Biochemist: How does a small helical binder hold on to a site made of loops, where acidic side chains lie among exposed greasy ones? The target is a LppP/LprE family lipoprotein from Mycobacteriaceae, possibly a single domain.

Its sequence is: MSDAQGPGVEAADAAVAGLESLWGDPDLTWTAGQRGGSGDLTWVLAVIAQGTVSTPEHLLLFHRGVFVGTATEEPRPYTRVTDVTDDVVTVQYRWIIDEEPFAAPAGSGTVRYRVNVDGVTALDPPPWPPEHP

The starting minibinder, 78 residues long, is: QKRKYIREKFVEKIAQIFPLFDEYGDEFLKAAKKMSDEEIEEKYEIMEEYAEKFREAKNFSERKKIIKELMELLMENR

In silico complex, binder last:
């Protein structure tokens, strides 16, 4: 039984390879970034190879080493896992509110996700502002 | 009140357009901080146009060109 952080390399690589290119752009390819997890819930943060701190990221979630879904349908910038407890992962999201630097966004909020064999279920609403028309 | 709302939308557009291009985004946010509400309103239509161009771009080269054009149009007077 593996106690290492994150899912196995082969499972992580396969899940990342299955992601659609960012914005449908074949030049913007995903790579596995940070990884972690505890017990039955592991995760990989997929990042864009040419990406910056503000570039959207995709959080991939695994149940017992099997990829079961992403935290969000579309990738989000400033995605950070802050906690994993049993079958729930807590994710912090940030966003630009004012004229602050991209490296220090002022907006902050969290979403909890339940992760199991059936997939990923958000337990809180999205904390970032809705996009205006 | 309308002017406050438009400034918030302007910042949102900057955040949507400049992922991958943070140094340009930082420059643009700093410039926006110095713009009057009237200037923000005047430039907002251009920002909407370029946000749409960015969403419609088909490759990284097009996105870079769009960003450089936007910087020239809106930062030329700075």
């Amino acid at each position: 039984m593996s106690d290492a952080q994150g899912p196995g390399v082969e499972a992580a690589d396969a899940a990342v390879a299955g992601l659609e290119s960012l914005w449908g752009d074949p030049d913007l390819t995903w790579t596995a970034g940070q990884r972690g997890g505890s017990g039955d819930l592991t995760w990989v943060l997929a990042v864009i190879a040419q990406g910056t701190v503000s570039t959207p990221e995709h959080l991939l979630l695994f149940h017992r080493g099997v990829f079961v879904g992403t935290a969000t349908e579309e990738p989000r910038p400033y995605t950070r896992v802050t906690d994993v407890t049993d079958d729930v992962v807590t994710v912090q999201y940030r966003w630009i509110i004012d004229e602050e630097p991209f490296a220090a966004p002022a907006g902050s909020g969290t979403v909890r996700y339940r992760v199991n064999v059936d997939g990923v279920t958000a337990l809180d609403p999205p904390p970032w502002p809705p996009e205006h028309p | 009140q309308k002017r406050k709302y438009i400034r918030e939308k302007f910042v949102e557009k900057i955040a949507q357009i400049f992922p991958l291009f943070d140094e340009y985004g930082d420059e643009f946010l700093k410039a926006a901080k110095k713009m009057s509400d009237e200037e923000i309103e005047e430039k907002y239509e251009i920002m909407e146009e370029y946000a749409e161009k960015f969403r419609e771009a088909k490759n990284f080269s097009e996105r870079k060109k769009i960003i450089k054009e936007l910087m020239e149009l809106l930062m030329e007077n700075r």

Structural biologist: We can compare each variant with the incumbent, the best design so far. All structures and outcomes here are computed, not measured.

Biochemist: Would changing binder Glu12 to Gln, Ala15 to Arg and Gln16 to Arg tighten or loosen the grip?

Structural biologist: Loosen it, by prediction. In helix 1, Ala15 rests against target Ile96, Gln16 hydrogen-bonds to target Glu131, and Glu12 grazes target Pro129. Arginine may crowd alanine's space, but the variant has no reliable placement, and no single swap can be blamed.

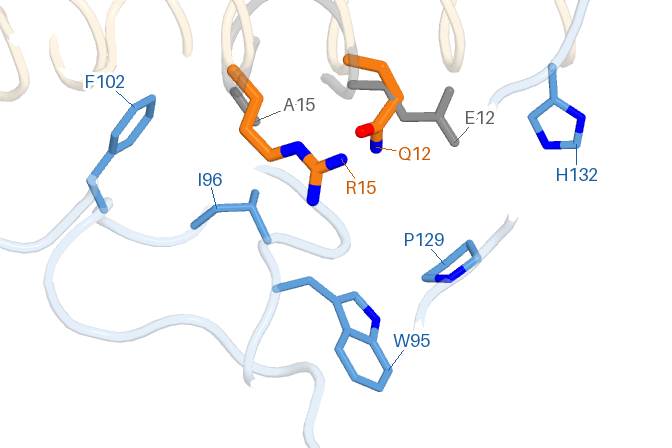
Ala15 to Arg and Glu12 to Gln near target Ile96, Pro129 and His132, with old side chains gray, new ones orange and target residues blue. In every panel, a dashed line is a polar contact in that particular model; the text goes by what most predictions agree on, which may be fewer bonds.

Biochemist: Is Asp26 to Trp bad news for binding?

Structural biologist: Yes, predicted binding suffers badly. Asp26, in helix 2, hydrogen-bonds to the backbone of target Phe102. A bulky indole probably cannot reproduce that close polar contact, and no convincing complex emerges.

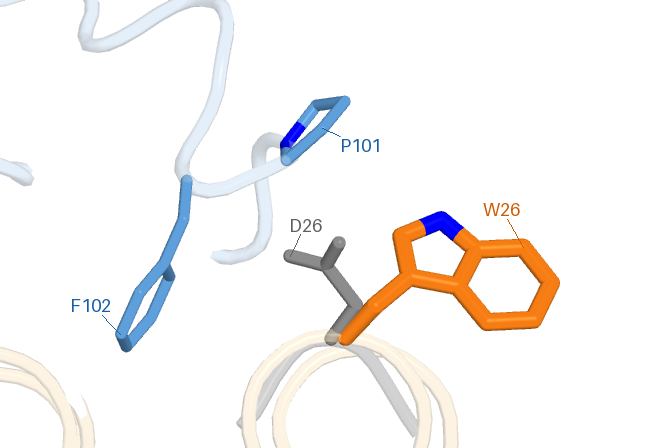
Asp26 to Trp, overlaid on the earlier pose beside target Pro101 and Phe102.

Biochemist: So if I change Ile14 to Val, does binding go down?

Structural biologist: No, it goes up sharply in the model, making this the incumbent. Both side chains meet target Phe102 from helix 1. Binder Val11 gains target Ile96 and Ile97, and Glu12 bonds to the backbone of target His132, though Ala15 leaves target Ile96. Losing a methyl group may let the helix settle differently.

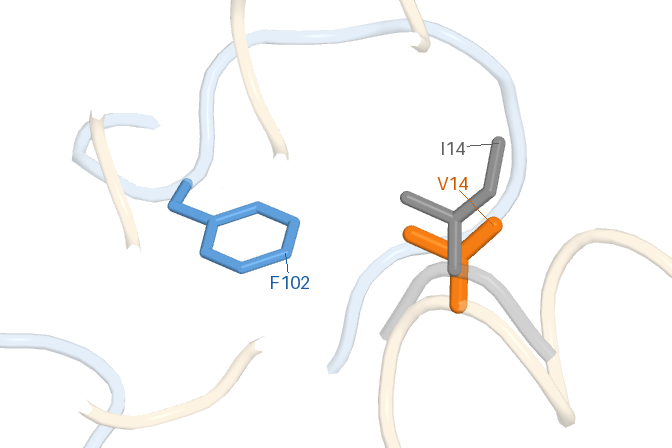
Ile14 to Val beside target Phe102.

Biochemist: Would Asp22 to His, Asp26 to Phe and Asn59 to Asp tighten or loosen the hold?

Structural biologist: Loosen it greatly, the prediction says, leaving no dependable pose. In helix 2, Asp22 hydrogen-bonds to target Thr52 and Ser54, and Asp26 to the target backbone, so rings may fit poorly. Loop residue 59 also brings negative charge near target Asp25 and Asp27. Any of these could contribute.

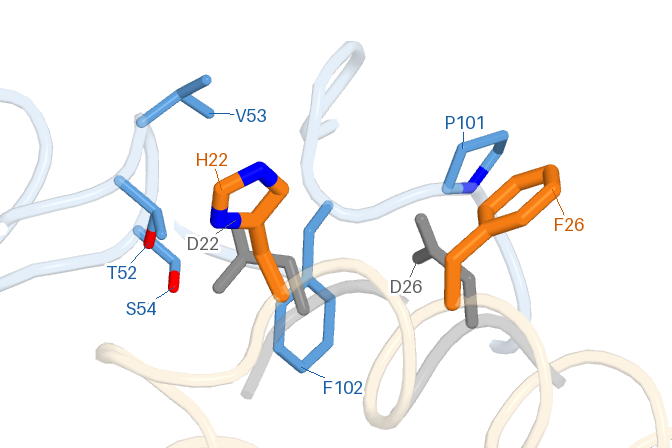
Asp22 to His and Asp26 to Phe, overlaid on the earlier pose near target Thr52, Ser54 and Phe102.

Biochemist: Real talk, is Lys9 to Phe bad news?

Structural biologist: Yes, modelled binding suffers heavily. Either side chain lies against target His132 from helix 1, but binder Leu20 loses its contact with target Gly51 and its backbone hydrogen bond to target Thr52. The local contacts don't explain that distant loss.

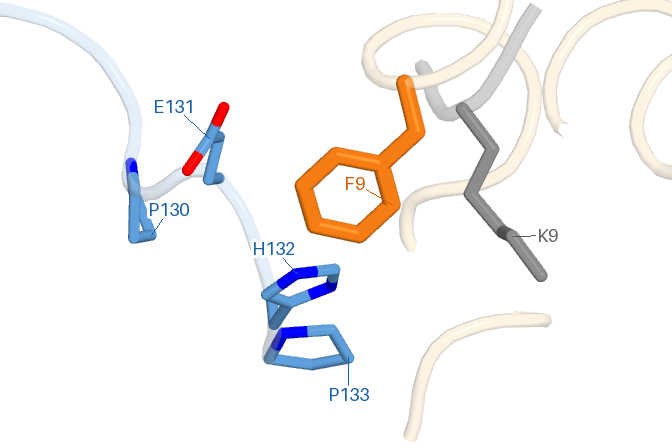
Lys9 to Phe near target Glu131, His132 and Pro133.

Biochemist: If I introduce Glu12 to Gln alone, does binding go down?

Structural biologist: Yes, it is predicted to drop. Despite the like charge of target Glu131, the incumbent's Glu12 nestles against it and bonds to the backbone of target His132. Glutamine only brushes that loop, suggesting that the lost contact outweighs any relief from repulsion.

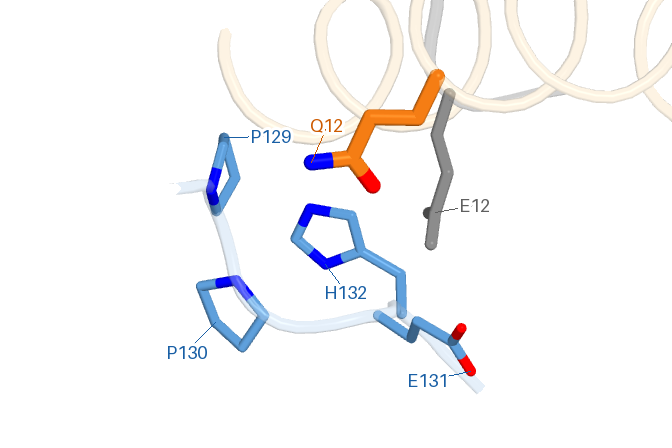
Glu12 to Gln beside target Pro129 through His132.

Biochemist: Would Leu29 to Phe tighten or loosen the grip?

Structural biologist: Tighten it, by prediction, and this becomes the incumbent. From helix 2, leucine touches target Glu99 and Phe102. The ring keeps both and reaches target Ile96, plausibly covering the hydrophobic patch more fully. Binder Lys33 also gains a hydrogen bond to the backbone of target Glu99.

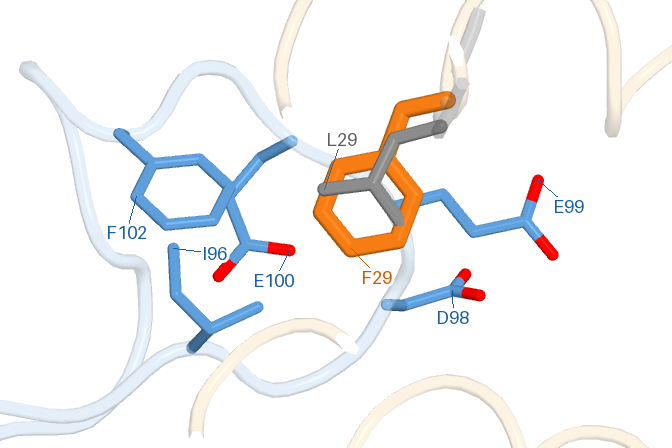
Leu29 to Phe among target Ile96, Glu99 and Phe102.

Biochemist: Is taking that Phe29 to Lys bad news?

Structural biologist: Yes, computed binding suffers severely. Lysine keeps target Glu99 and bonds to the backbone of target Glu100, but abandons target Ile96 and Phe102. Even among acids, nonpolar coverage seems worth more here than positive charge.

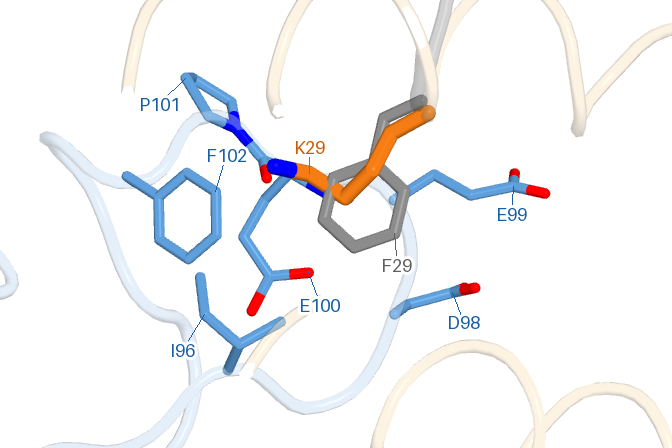
Phe29 to Lys near target Ile96, Glu99, Glu100 and Phe102.

Biochemist: With Leu20 to Gln, Phe54 to Glu and Asn59 to Gln, does binding go down?

Structural biologist: Yes, predicted binding plunges, with no trustworthy placement. Loop residue Leu20 and helix 3's Phe54 both cover target Trp23, and Leu20 also meets target Leu28, while Asn59 hardly reaches the target. Polar replacements probably suit that greasy patch poorly, though their effects aren't separated.

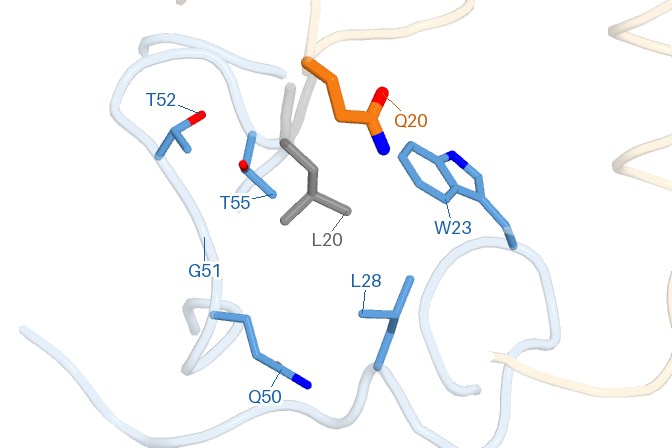
Leu20 to Gln, overlaid on the earlier pose near target Trp23, Leu28 and Thr55.

Biochemist: Would Glu12 to His tighten or loosen things?

Structural biologist: Loosen them greatly in the model. Glu12 now hydrogen-bonds to both backbone and side chain of target His132. Histidine may neither keep those bonds nor compensate by packing, but its position is too uncertain to tell.

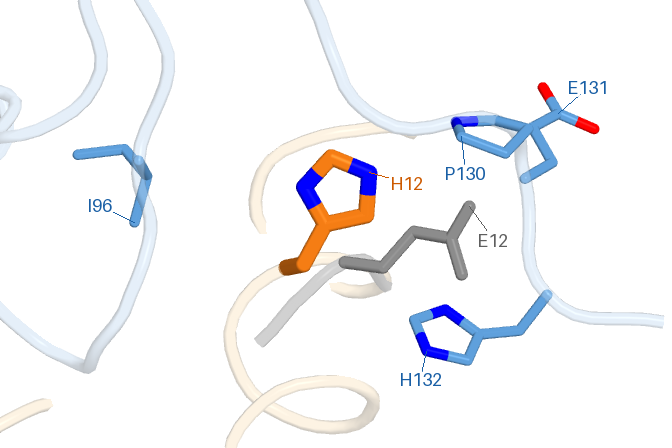
Glu12 to His, overlaid on the earlier pose beside target Glu131 and His132.

Biochemist: Is Arg7 to Tyr bad news for binding?

Structural biologist: Yes, it is expected to suffer greatly. Arg7, in helix 1, forms a salt bridge with target Glu99. Tyrosine hydrogen-bonds to target Asp98 and Glu99, but neutral contacts apparently cannot replace the charge pair. Binder Leu20 also slips off target Gln50 and Gly51.

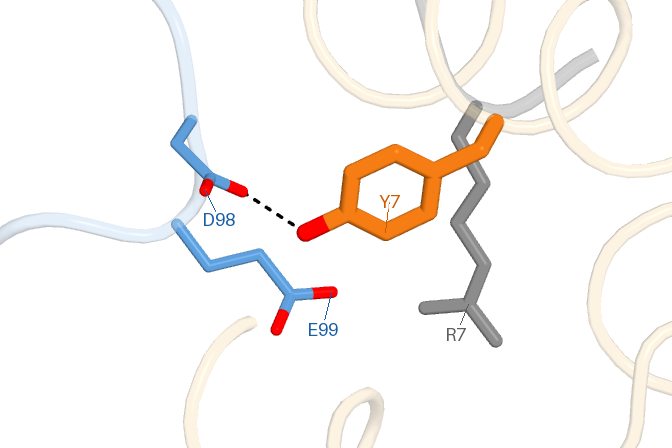
Arg7 to Tyr beside target Asp98 and Glu99.

Biochemist: If I combine Glu12 to Asp, Pro19 to Ile and Arg63 to Met, does binding go down?

Structural biologist: Yes, it drops steeply in the prediction, and the pose is unresolved. Loop residue Pro19 touches target Trp23, and helix 4's Arg63 pairs with target Asp25. Shortening the acid, freeing the loop or removing the positive charge could each be responsible.

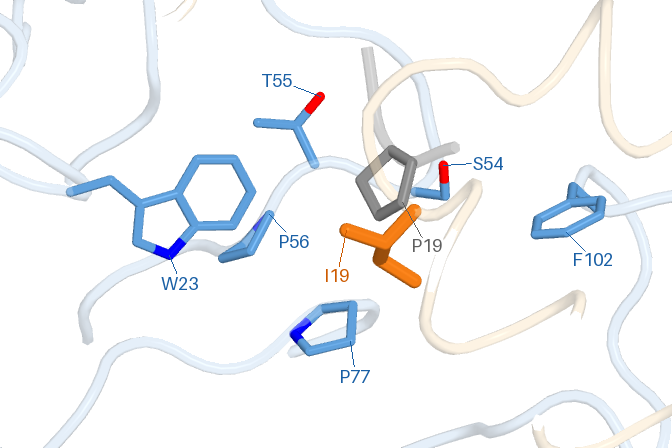
Pro19 to Ile near target Trp23, Ser54 and Thr55.

Biochemist: Would Gln16 to Lys, Leu20 to Phe and Asp22 to Pro tighten or loosen the grip?

Structural biologist: Tighten it, as modelled, so all three enter the incumbent. Lys16 forms a salt bridge with target Glu131, which glutamine was only skimming. Phe20 extends leucine's packing to target Leu22 and Ile48. Pro22 still touches target Thr52 and Phe102 but gives up aspartate's hydrogen bonds, while the backbone of binder Pro19 now bonds to target Thr52 and Ser54. The credit belongs to the set.

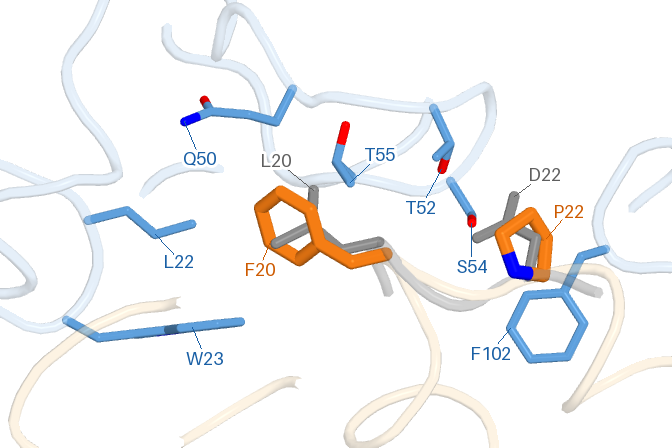
Leu20 to Phe and Asp22 to Pro among target Leu22, Trp23, Thr52 and Phe102.

Biochemist: Is Phe18 to Ile bad news?

Structural biologist: Yes, predicted binding suffers badly, and no credible pose remains. This loop residue leans on target Phe102, and a shorter, branched side chain probably cannot replace the contact between aromatic rings.

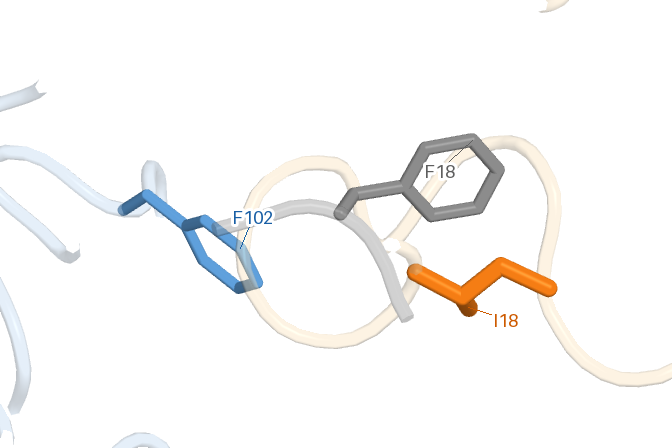
Phe18 to Ile beside target Phe102.

Biochemist: So if I introduce Glu12 to Phe, does binding go down?

Structural biologist: No, it holds about steady in the model, and the incumbent stays. The ring lies against target Pro129, Glu131 and His132. That packing may offset losing glutamate's hydrogen bonds and binder Lys16's salt bridge.

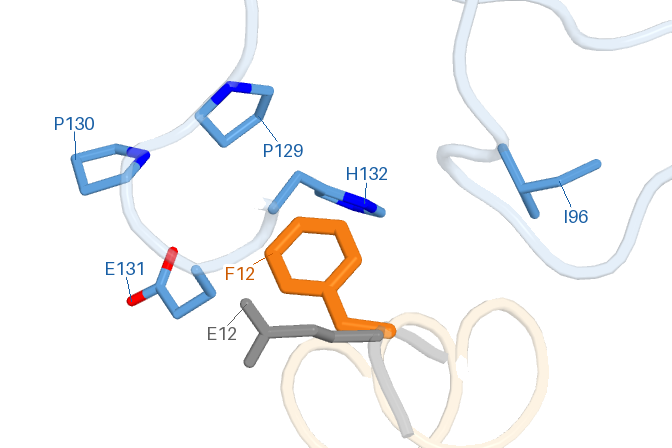
Glu12 to Phe near target Pro129, Glu131 and His132.

Biochemist: Would Arg7 to Lys, Glu8 to Arg and Ala32 to Ile tighten or loosen the hold?

Structural biologist: Loosen it greatly, by prediction. Lys7 pairs with target Asp98 and Glu99, and residue 32, in helix 2, remains marginal. Arg8 loses glutamate's hydrogen bond to target His132, while binder Tyr5 and Val11 leave target His132 and Ile96, respectively. Helix 1 may sit less well, but no swap is isolated.

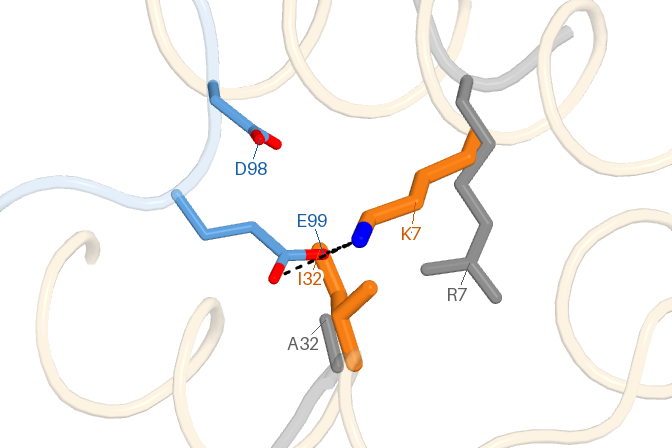
Arg7 to Lys and Ala32 to Ile near target Asp98 and Glu99.

Biochemist: Is Phe10 to Ile bad news for binding?

Structural biologist: No, the prediction is roughly neutral, so the incumbent keeps Phe10. This helix 1 residue scarcely reaches target Glu99, and isoleucine makes no lasting contact. Nearby contacts shuffle, but the position seems peripheral.

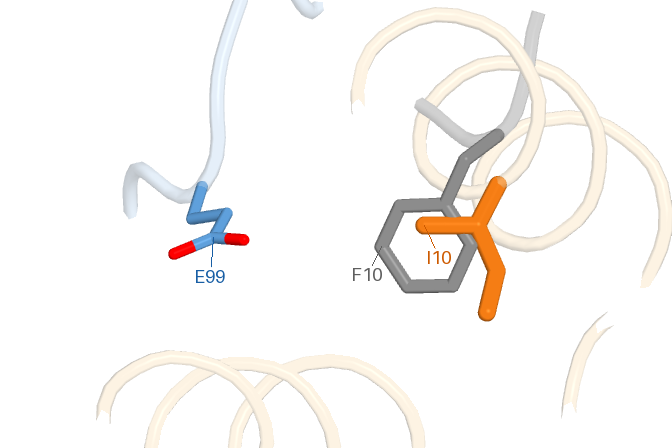
Phe10 to Ile near target Glu99.

Biochemist: Which design comes out best?

Structural biologist: The one carrying Ile14 to Val, Leu29 to Phe, Gln16 to Lys, Leu20 to Phe and Asp22 to Pro. It is predicted to bind far better than the start, with a confidently modelled interface.

Its sequence is: QKRKYIREKFVEKVAKIFPFFPEYGDEFFKAAKKMSDEEIEEKYEIMEEYAEKFREAKNFSERKKIIKELMELLMENR

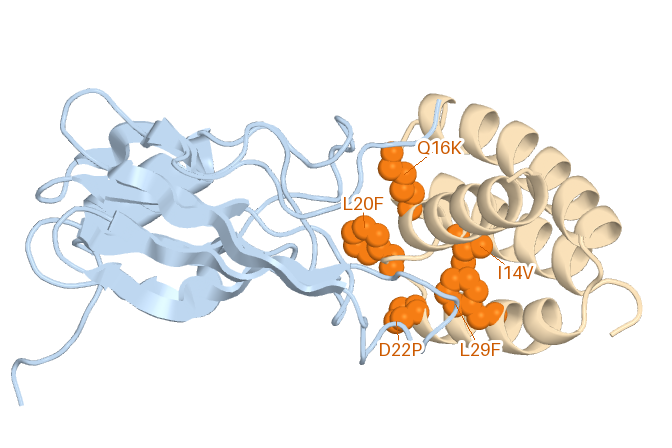
The final complex, with the target pale blue, the binder pale orange and side chains that differ from the start as orange spheres.

Biochemist: So what does this target want from a binder?

Structural biologist: The predictions favor fitted hydrophobic packing around target Phe102, with a compact valine at binder position 14 and aromatic rings at 18 and 29. As a group, they favor Phe20 on the patch around target Trp23, Pro22 against target Thr52, and Lys16 opposite target Glu131.

Around that core, they favor a positive charge at binder position 7 for target Glu99, and a small hydrogen-bonding residue at 26. Position 12 does best when it engages the loop at target His132, through either glutamate or phenylalanine. Binder Phe54 and Arg63, facing target Trp23 and Asp25, look worth keeping, though that evidence comes from combined swaps.

They disfavor bulky rings at binder positions 9 and 26, tyrosine at 7, glutamine or histidine at 12, isoleucine at 18, and trading hydrophobic coverage at 29 for charge, however acidic the surroundings.